Client: My target is the single-stranded DNA-binding protein of Bacillus phage PZA: MENTNIVKATFDTETLEGQIKIFNAQTGGGQSFKNLPDGTIIEATAIAQYKQVSDTYGDAKEETVTTIFAADGSLYSAISKTVAEAASDLIDLVTRHKLETFKVKVVQGTSSKGNVFFSLQLSL

My starting nanobody is: QLQLVESGGGLVQAGGSMRLSCAASGTISYLVVGWHRQAPGKQRELVAKILRDLTQYDDSVKGRFTISRDNTKNTVYLQMNSLKVEDTAVYYCAAYRPGFKENAYWGQGTQVTVSS

Structure prediction before any mutation:
């Protein structure tokens, strides 16, 4: 079974350039979204999602990684389900309107139990 | 905590070959695994990395070094051919979750010395 499946992206993942972009995101390192303050705006050129396997508890389980490709070359990643759901919607919107650059707002919230969660919004 | 142990280093004459091993204490099939090296007086530099079946090499080692993985043994290898004196360094294995290089696990290193 493949350990990583590309789910969707704002670029063609079947080209060599797209495959290199995903490979660089997976292997190049980057900043976690959880290191960003609430309301941070990222000037982005692309978003990609891919599934991978994690062995956090001795049992393999699937996780979805969301990576934002910033215009300055920075990469921001997260594995949160909330981020993944928001990113899927943003990818569809960016792709449909053929946006080459776009602003992504990092949103941080607090659950009723006091837990911090992260999501993404498209900022125009 | 994932532990990584490098082995296979030593003294070799220029033009020779050597294979390094990086044994992991747990599953690495889902991780990015890379070989890095640090020569005396230099910064640590990437040599090769592997994720699933995809590999990338530093230009200085392309065509001479091959990274490979045996997931049944939780081991990654670096086959080094046509060794040069410039390849002399401590070689380190690193592993990390894709997208999270800043949280890499590192081995303690193995010395490779290439003599003329």
């Amino acid at each position: 079974m493949e350990n990583t499946n590309i789910v969707k992206a704002t670029f063609d993942t079947e080209t060599l350039e797209g495959q290199i972009k995903i490979f660089n995101a997976q292997t190049g390192g980057g900043q976690s979204f959880k290191n960003l303050p609430d309301g941070t705006i990222i000037e982005a050129t692309a978003i990609a999602q891919y599934k991978q396997v994690s062995d956090t508890y001795g049992d393999a389980k699937e996780e979805t990684v969301t990576t934002i490709f910033a215009a300055d070359g920075s990469l921001y990643s997260a594995i949160s389900k909330t981020v993944a759901e928001a990113a899927s919607d943003l990818i569809d919107l960016v792709t449909r309107h053929k946006l080459e650059t776009f602003k992504v707002k990092v949103v941080q919230g607090t659950s009723s139990k006091g837990n911090v969660f992260f999501s993404l919004q498209l900022s125009l | 905590q994932l532990q990584l142990v490098e082995s296979g280093g030593g003294l070799v004459q220029a033009g020779g070959s050597m294979r390094l091993s990086c044994a992991a204490s747990g599953t690495i099939s889902y991780l990015v695994v890379g070989w890095h090296r640090q020569a005396p007086g230099k910064q640590r530099e990437l040599v090769a990395k592997i994720l699933r079946d995809l590999t990338q090499y530093d230009d200085s080692v392309k065509g001479r070094f091959t990274i490979s993985r045996d997931n049944t043994k939780n081991t990654v290898y670096l086959q080094m051919n046509s060794l040069k004196v410039e390849d002399t360094a401590v070689y380190y294995c690193a592993a990390y979750r894709p997208g999270f290089k800043e949280n890499a696990y590192w081995g303690q290193g193995t010395q490779v010395t290439v003599s003329s």

Where does it sit?

Consultant: Every structure and binding outcome here comes from prediction, and none is measured. Numbering runs sequentially along each chain and follows no antibody scheme.

The binder's three CDR loops share the site. CDR1 lies by target Val53 and Asp55, while CDR2 covers target Phe23, Gln26 and Thr27 and reaches the target's N-terminus. CDR3 runs from the target's helical Gln26 to Gly28 across to its strand residues Gln52, Glu63 and Ser77.

Client: What does R97H do in the binder's CDR3?

Consultant: It is predicted to destabilize the complex. Binder Arg97 forms a salt bridge with target Glu63, whereas the histidine mutant cannot be placed reliably. Histidine is shorter and mostly uncharged, so it probably cannot sustain that pairing. The starting design remains the baseline, the design each new mutant is built on.

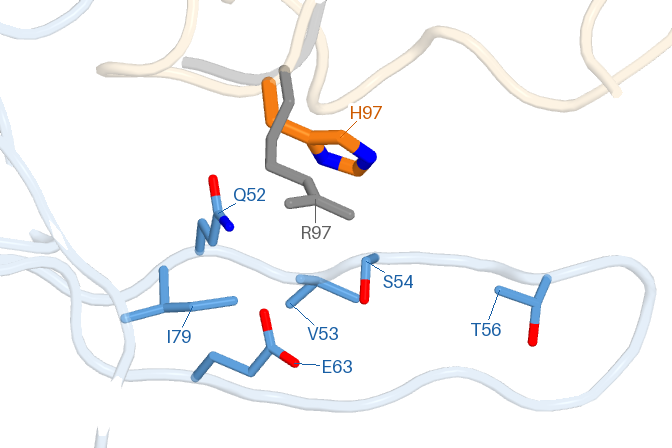
R97H near target Gln52, Glu63 and Ile79, with the old side chain gray, the new one orange and target residues blue. Dashes in these pictures mark polar contacts in a single prediction; the text goes by what most predictions agree on, which may be fewer bonds.

Client: And Y96H with K101L?

Consultant: Computed binding stays about level. Like tyrosine, binder His96 rests on target Thr27 and hydrogen bonds to its backbone. Binder Leu101 still meets target Gly28 and adds a backbone bond to Gly29, while the binder's N-terminus reaches target Thr56 and Tyr57. The additions bring no net benefit, and neither change is kept.

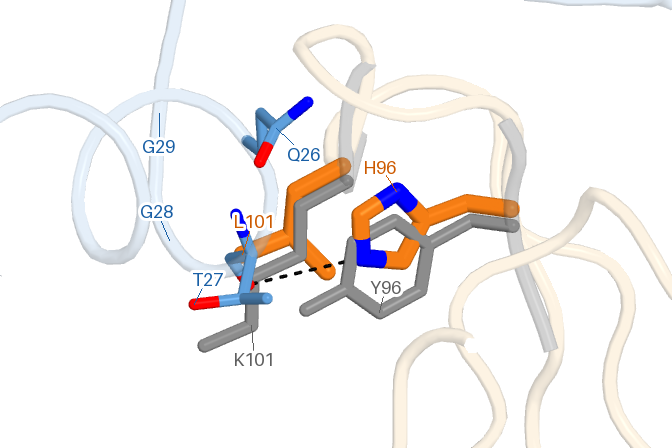
Y96H and K101L beside target Gln26, Thr27, Gly28 and Gly29.

Client: What about Q56F in CDR2?

Consultant: Computed binding goes down. Binder Gln56 lies against target Phe23, so a second aromatic ring might seem a natural partner, but the mutant has no dependable docking position. The ring may be too bulky or rigid there, though no contacts are available to confirm that. Gln56 stays.

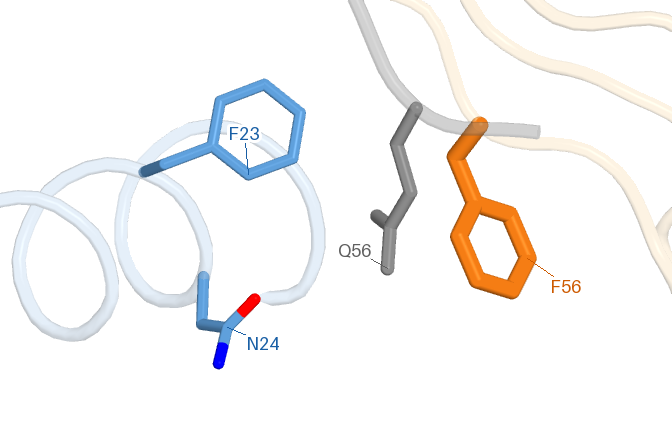
Q56F beside target Phe23 and Asn24.

Client: How do Y30N and D53S fare together?

Consultant: The pair is predicted to stabilize the complex. In CDR1, Tyr30 leans on target Val53, Asp55 and Ala60; the smaller asparagine keeps Val53 and hydrogen bonds to Asp55. In CDR2, Asp53 has no steady partner, whereas serine bonds to target Glu2 through both backbone and side chain. Binder Thr27 also gains a backbone bond to target Thr56.

An amide donor suits an aspartate, and removing a negative charge near a glutamate may ease repulsion, but neither change can be credited alone. Both enter the baseline.

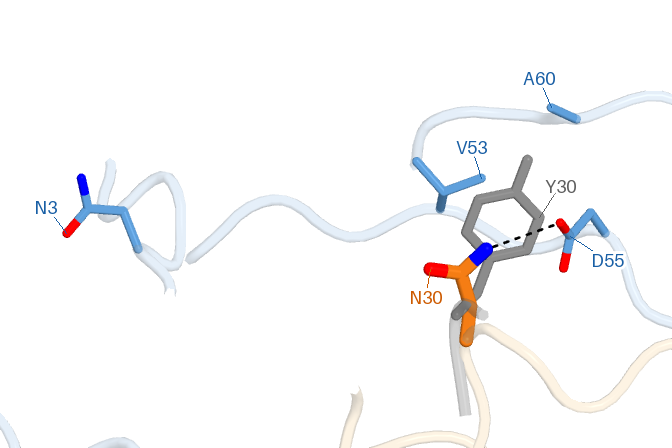
Y30N among target Asn3, Val53, Asp55 and Ala60.

Client: What happens with E102N in CDR3?

Consultant: Predicted stability is essentially unchanged. Binder Asn102 preserves glutamate's backbone bond to target Gly30 and its contact with Gly30 and Gln31. The shorter side chain loses a hydrogen bond to the target's Ser32 backbone, perhaps offset by new contacts from neighboring CDR3 residues. The baseline keeps Glu102.

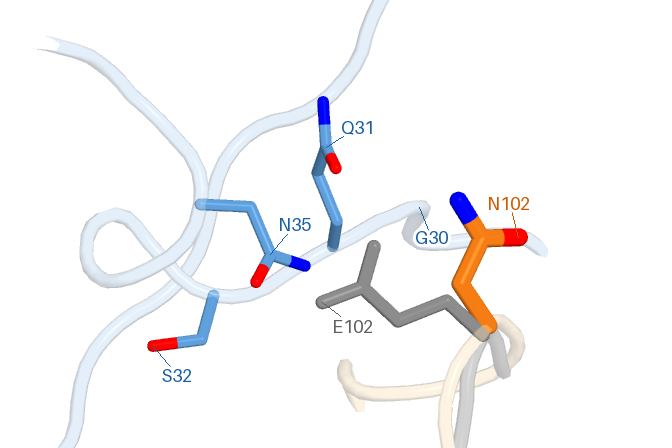
E102N near target Gly30, Gln31, Ser32 and Asn35.

Client: And T27N in the binder's CDR1?

Consultant: It leaves computed binding about where it was. Asparagine keeps threonine's backbone bonds to target Thr56 and adds a hydrogen bond to target Asp55. Elsewhere, some contacts appear while others, including packing against target Val53 and Phe23, disappear. It looks like an even trade and is not carried forward.

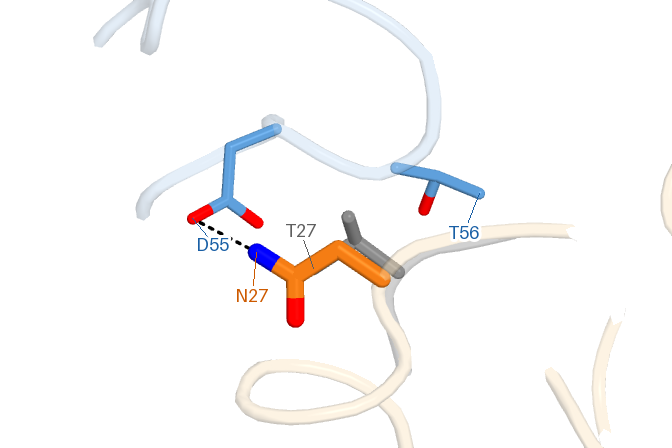
Binder change T27N beside target Asp55 and Thr56.

Client: What does K101P do?

Consultant: Proline here is predicted to destabilize the complex. Binder Lys101 rests on target Gly28, and its backbone bonds to that of target Gly29. Proline sits against target Gly29 and Gly30 without that bond, and the bond from binder Gly99 to target Ser77 also goes. Lacking a backbone NH and restricting the loop's shape, proline probably fits this glycine-rich stretch poorly. Lys101 stays.

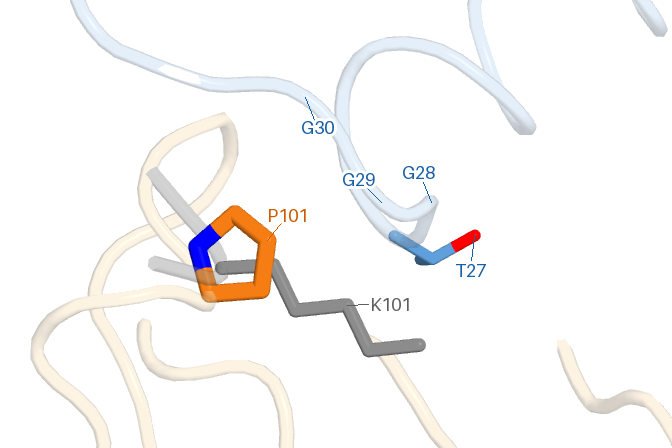
K101P along target Thr27, Gly28, Gly29 and Gly30.

Client: How about G26T with G99T?

Consultant: There is no clear shift in computed binding. Binder position 26 only grazes the target either way. Binder Thr99 keeps the backbone bond to target Gln26, loses the one to Ser77, hydrogen bonds to Tyr50 and Gln52, and touches Val65. However, the binder shifts, gaining some CDR1 contacts while losing others with target Thr56, Glu2 and Phe23. These may cancel, and the baseline stands.

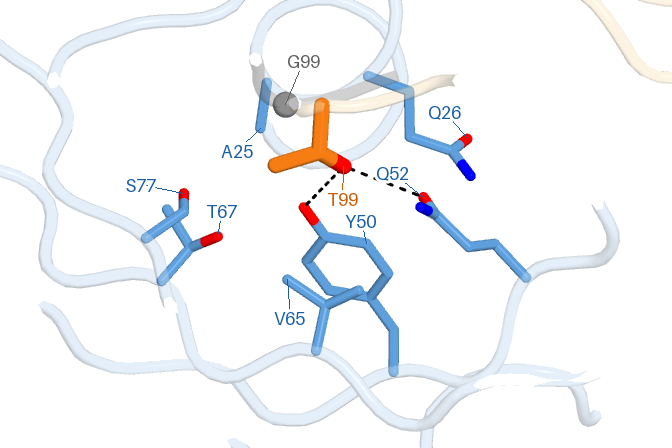
G99T among target Gln26, Tyr50, Gln52, Val65 and Ser77.

Client: And K49D with S53K, both in CDR2?

Consultant: The complex is predicted to be about as stable as before. Binder Asp49 gives up lysine's hydrogen bond and packing with target Thr27, and binder Lys53 loses serine's bonds to target Glu2. Their neighbors may compensate: Arg52 engages target Asn3, and Gln56 bonds to target Thr27. Neither change is adopted.

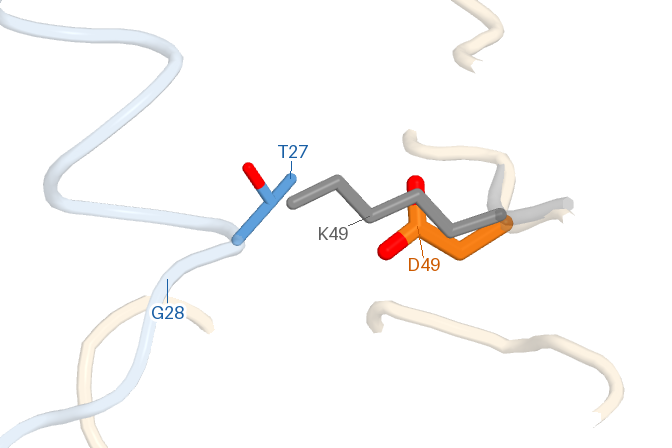
K49D beside target Thr27 and Gly28.

Client: What comes of G99F?

Consultant: Computed binding goes up. Binder Gly99 offers only backbone bonds, to target Gln26 and Ser77. Phenylalanine keeps the first and settles against target Ala25, Gln26, Tyr50, Gln52 and Val65. The ring probably fills a partly hydrophobic space between helix and strands, outweighing the lost bonds to target Ser77 and, from binder Ser53's side chain, to target Glu2. Phe99 joins the baseline.

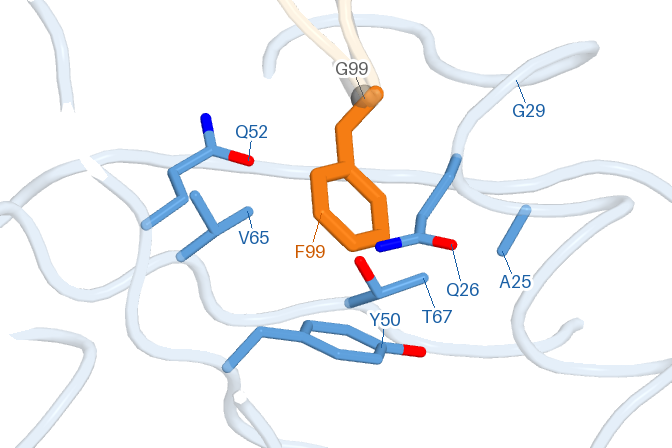
G99F among target Ala25, Gln26, Tyr50, Gln52 and Val65.

Client: What about Y96W?

Consultant: Computed binding holds steady. Binder Tyr96 packs against target Thr27 and bonds to its backbone, while tryptophan merely brushes that region. Binder Lys49 picks up a bond to the same target residue's backbone, which may cover the loss. Tyr96 is retained.

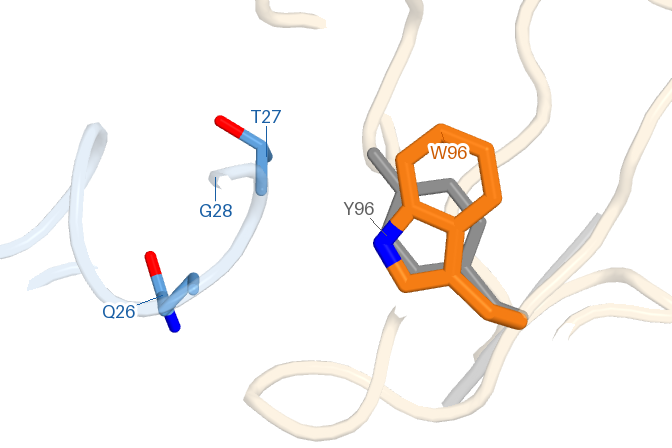
Y96W beside target Gln26, Thr27 and Gly28.

Client: And Y105F, further along CDR3?

Consultant: It makes little difference to predicted stability. Removing the hydroxyl costs the hydrogen bond to target Tyr57, leaving only a glancing contact. Binder Gln1 bonds to that tyrosine instead, and CDR1 gains contacts, so the hydroxyl seems dispensable. The baseline keeps Tyr105.

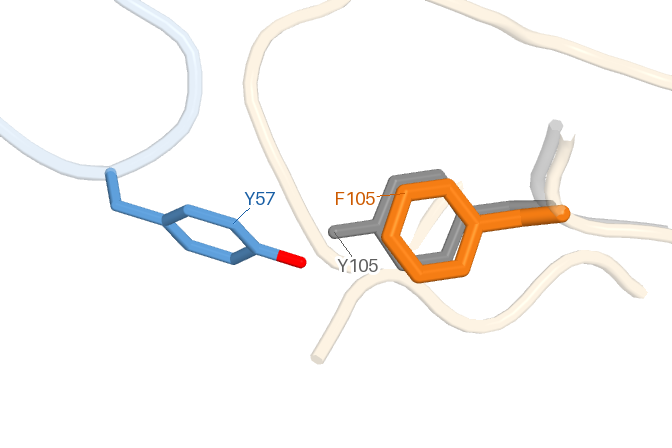
Y105F beside target Tyr57.

Client: How does F99T compare?

Consultant: This mutant is predicted to destabilize the complex. Threonine retains the backbone bond to target Gln26 and the contact with Val65, but trades the ring's broader packing for hydrogen bonds to target Tyr50 and Gln52. Filling this space appears to matter more than bonding to its polar groups, which fits the neutral result of the earlier mutant containing G99T. Phe99 stays.

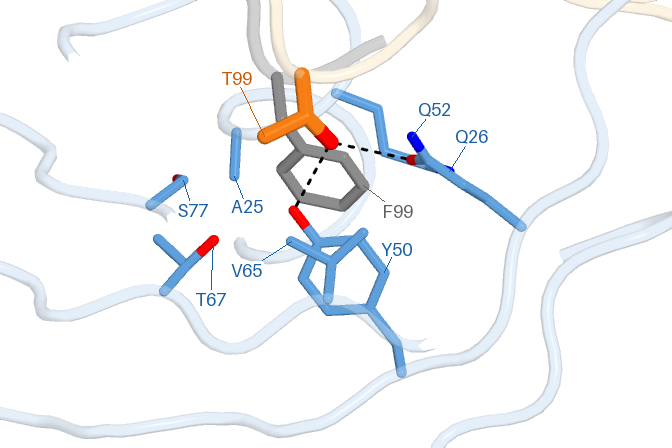
F99T among target Ala25, Gln26, Tyr50, Gln52 and Val65.

Client: What do R97V and E102Y do together?

Consultant: Computed binding goes down sharply. In the baseline, binder Arg97 pairs with target Glu63 and binder Glu102 lies against target Gln31; the mutant has no trustworthy bound arrangement. Valine cannot form the salt bridge, a plausible cause given R97H, but the tyrosine may contribute too. Both are dropped.

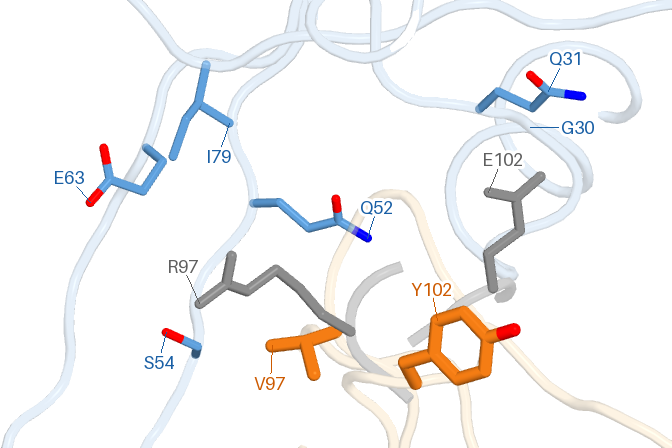
R97V and E102Y with target Gly30, Gln31, Gln52 and Glu63.

Client: And E102Q?

Consultant: Computed binding goes up slightly. Where glutamate rests on target Gln31, glutamine hydrogen bonds to the backbone of target Gly30. Its amide can donate to a carbonyl, as charged glutamate cannot, and reaches further than asparagine, which may explain the small gain. Target Tyr57 also switches partners from binder Tyr105 to Gln1. Gln102 becomes part of the baseline.

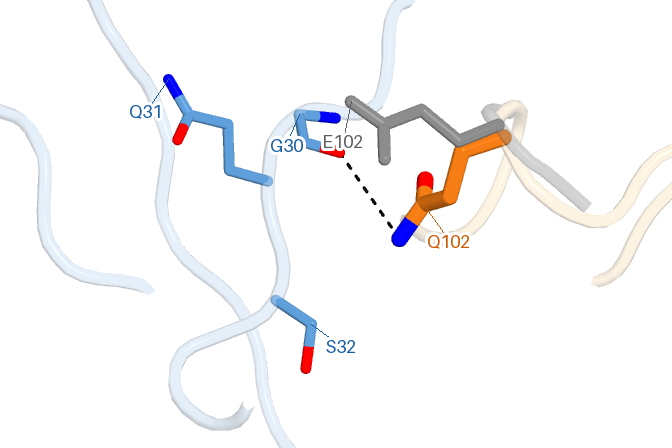
E102Q beside target Gly30, Gln31 and Ser32.

Client: What is the effect of R97P?

Consultant: It is predicted to destabilize the complex severely. The side chain that pairs with target Glu63 is gone, and the binder's placement becomes unreliable. Proline may distort CDR3 as well as remove the charge, which could explain a larger drop than with histidine. Arg97 stays.

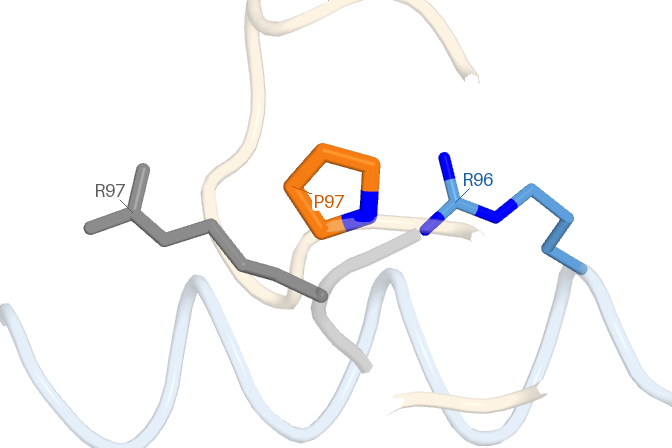
R97P, with the old binder laid onto the new pose and target Arg96 drawn.

Client: How about F99Q with K101L?

Consultant: Computed binding falls a long way. Binder Phe99 normally nestles by target Tyr50 and Val65, and binder Lys101 by target Gly28, but no credible pose emerges for this mutant. Losing the ring is the likelier cause, since K101L is tolerated in an earlier pair, though this mutant cannot separate the two. Neither is kept.

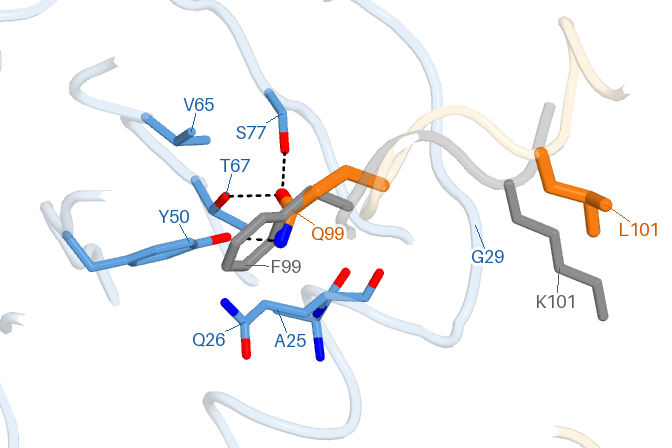
F99Q and K101L with target Ala25, Gln26, Gly29, Tyr50 and Val65.

Client: And Q102T?

Consultant: Computed binding goes down. Threonine still hydrogen bonds to the backbone of target Gly30, so that bond alone cannot account for glutamine's advantage. Binder Phe99 exchanges contact with target Gln52 for Thr67, hinting at a reseated loop, but the contacts do not clearly explain the result. Gln102 remains.

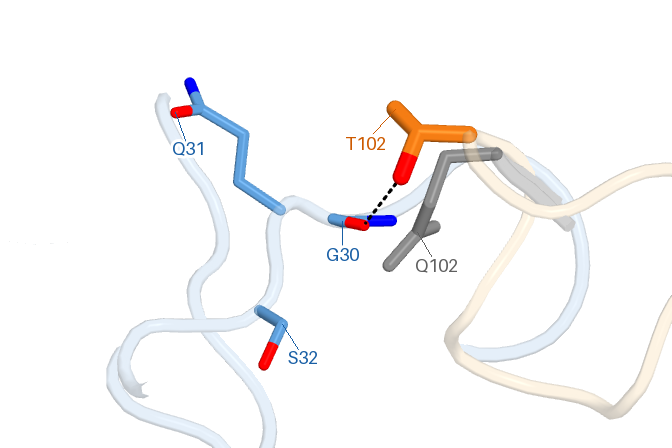
Q102T beside target Gly30, Gln31 and Ser32.

Client: Which design comes out best overall?

Consultant: The one carrying Y30N, D53S, G99F and E102Q: QLQLVESGGGLVQAGGSMRLSCAASGTISNLVVGWHRQAPGKQRELVAKILRSLTQYDDSVKGRFTISRDNTKNTVYLQMNSLKVEDTAVYYCAAYRPFFKQNAYWGQGTQVTVSS

Its computed binding is far better than the starting design's, although confidence in the predicted interface is only moderate.

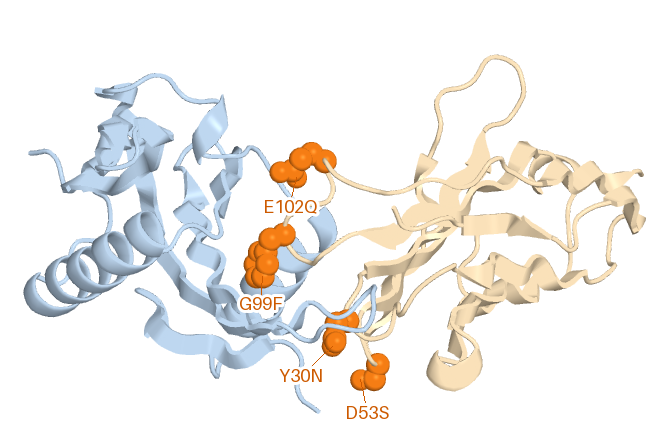
The whole final complex, with the target pale blue, the binder pale orange and side chains that differ from the start as orange spheres.

Client: So what does this target want from a binder?

Consultant: The predictions favor an interface anchored by CDR3. Binder position 97 needs arginine's long, positive side chain opposite target Glu63. Position 99 does best with a phenylalanine ring against target Ala25, Tyr50 and Val65. Beside them, binder Pro98 and Phe100 add packing, though no mutant tests either. Glutamine has a slight edge at 102, near the target's Gly30 backbone.

Outside CDR3, the predictions favor small polar residues as a pair, Asn30 and Ser53, with the asparagine facing target Asp55. They also prefer glutamine to phenylalanine at binder 56, next to target Phe23. Binder positions 26, 27, 49, 96 and 105 tolerate the replacements tried, without benefit.

Avoid replacing Arg97, swapping Phe99 for a polar side chain, or putting proline at 101 or threonine at 102. Extra hydrogen bonds alone are a poor guide, because several mutants gain them with no rise in computed binding.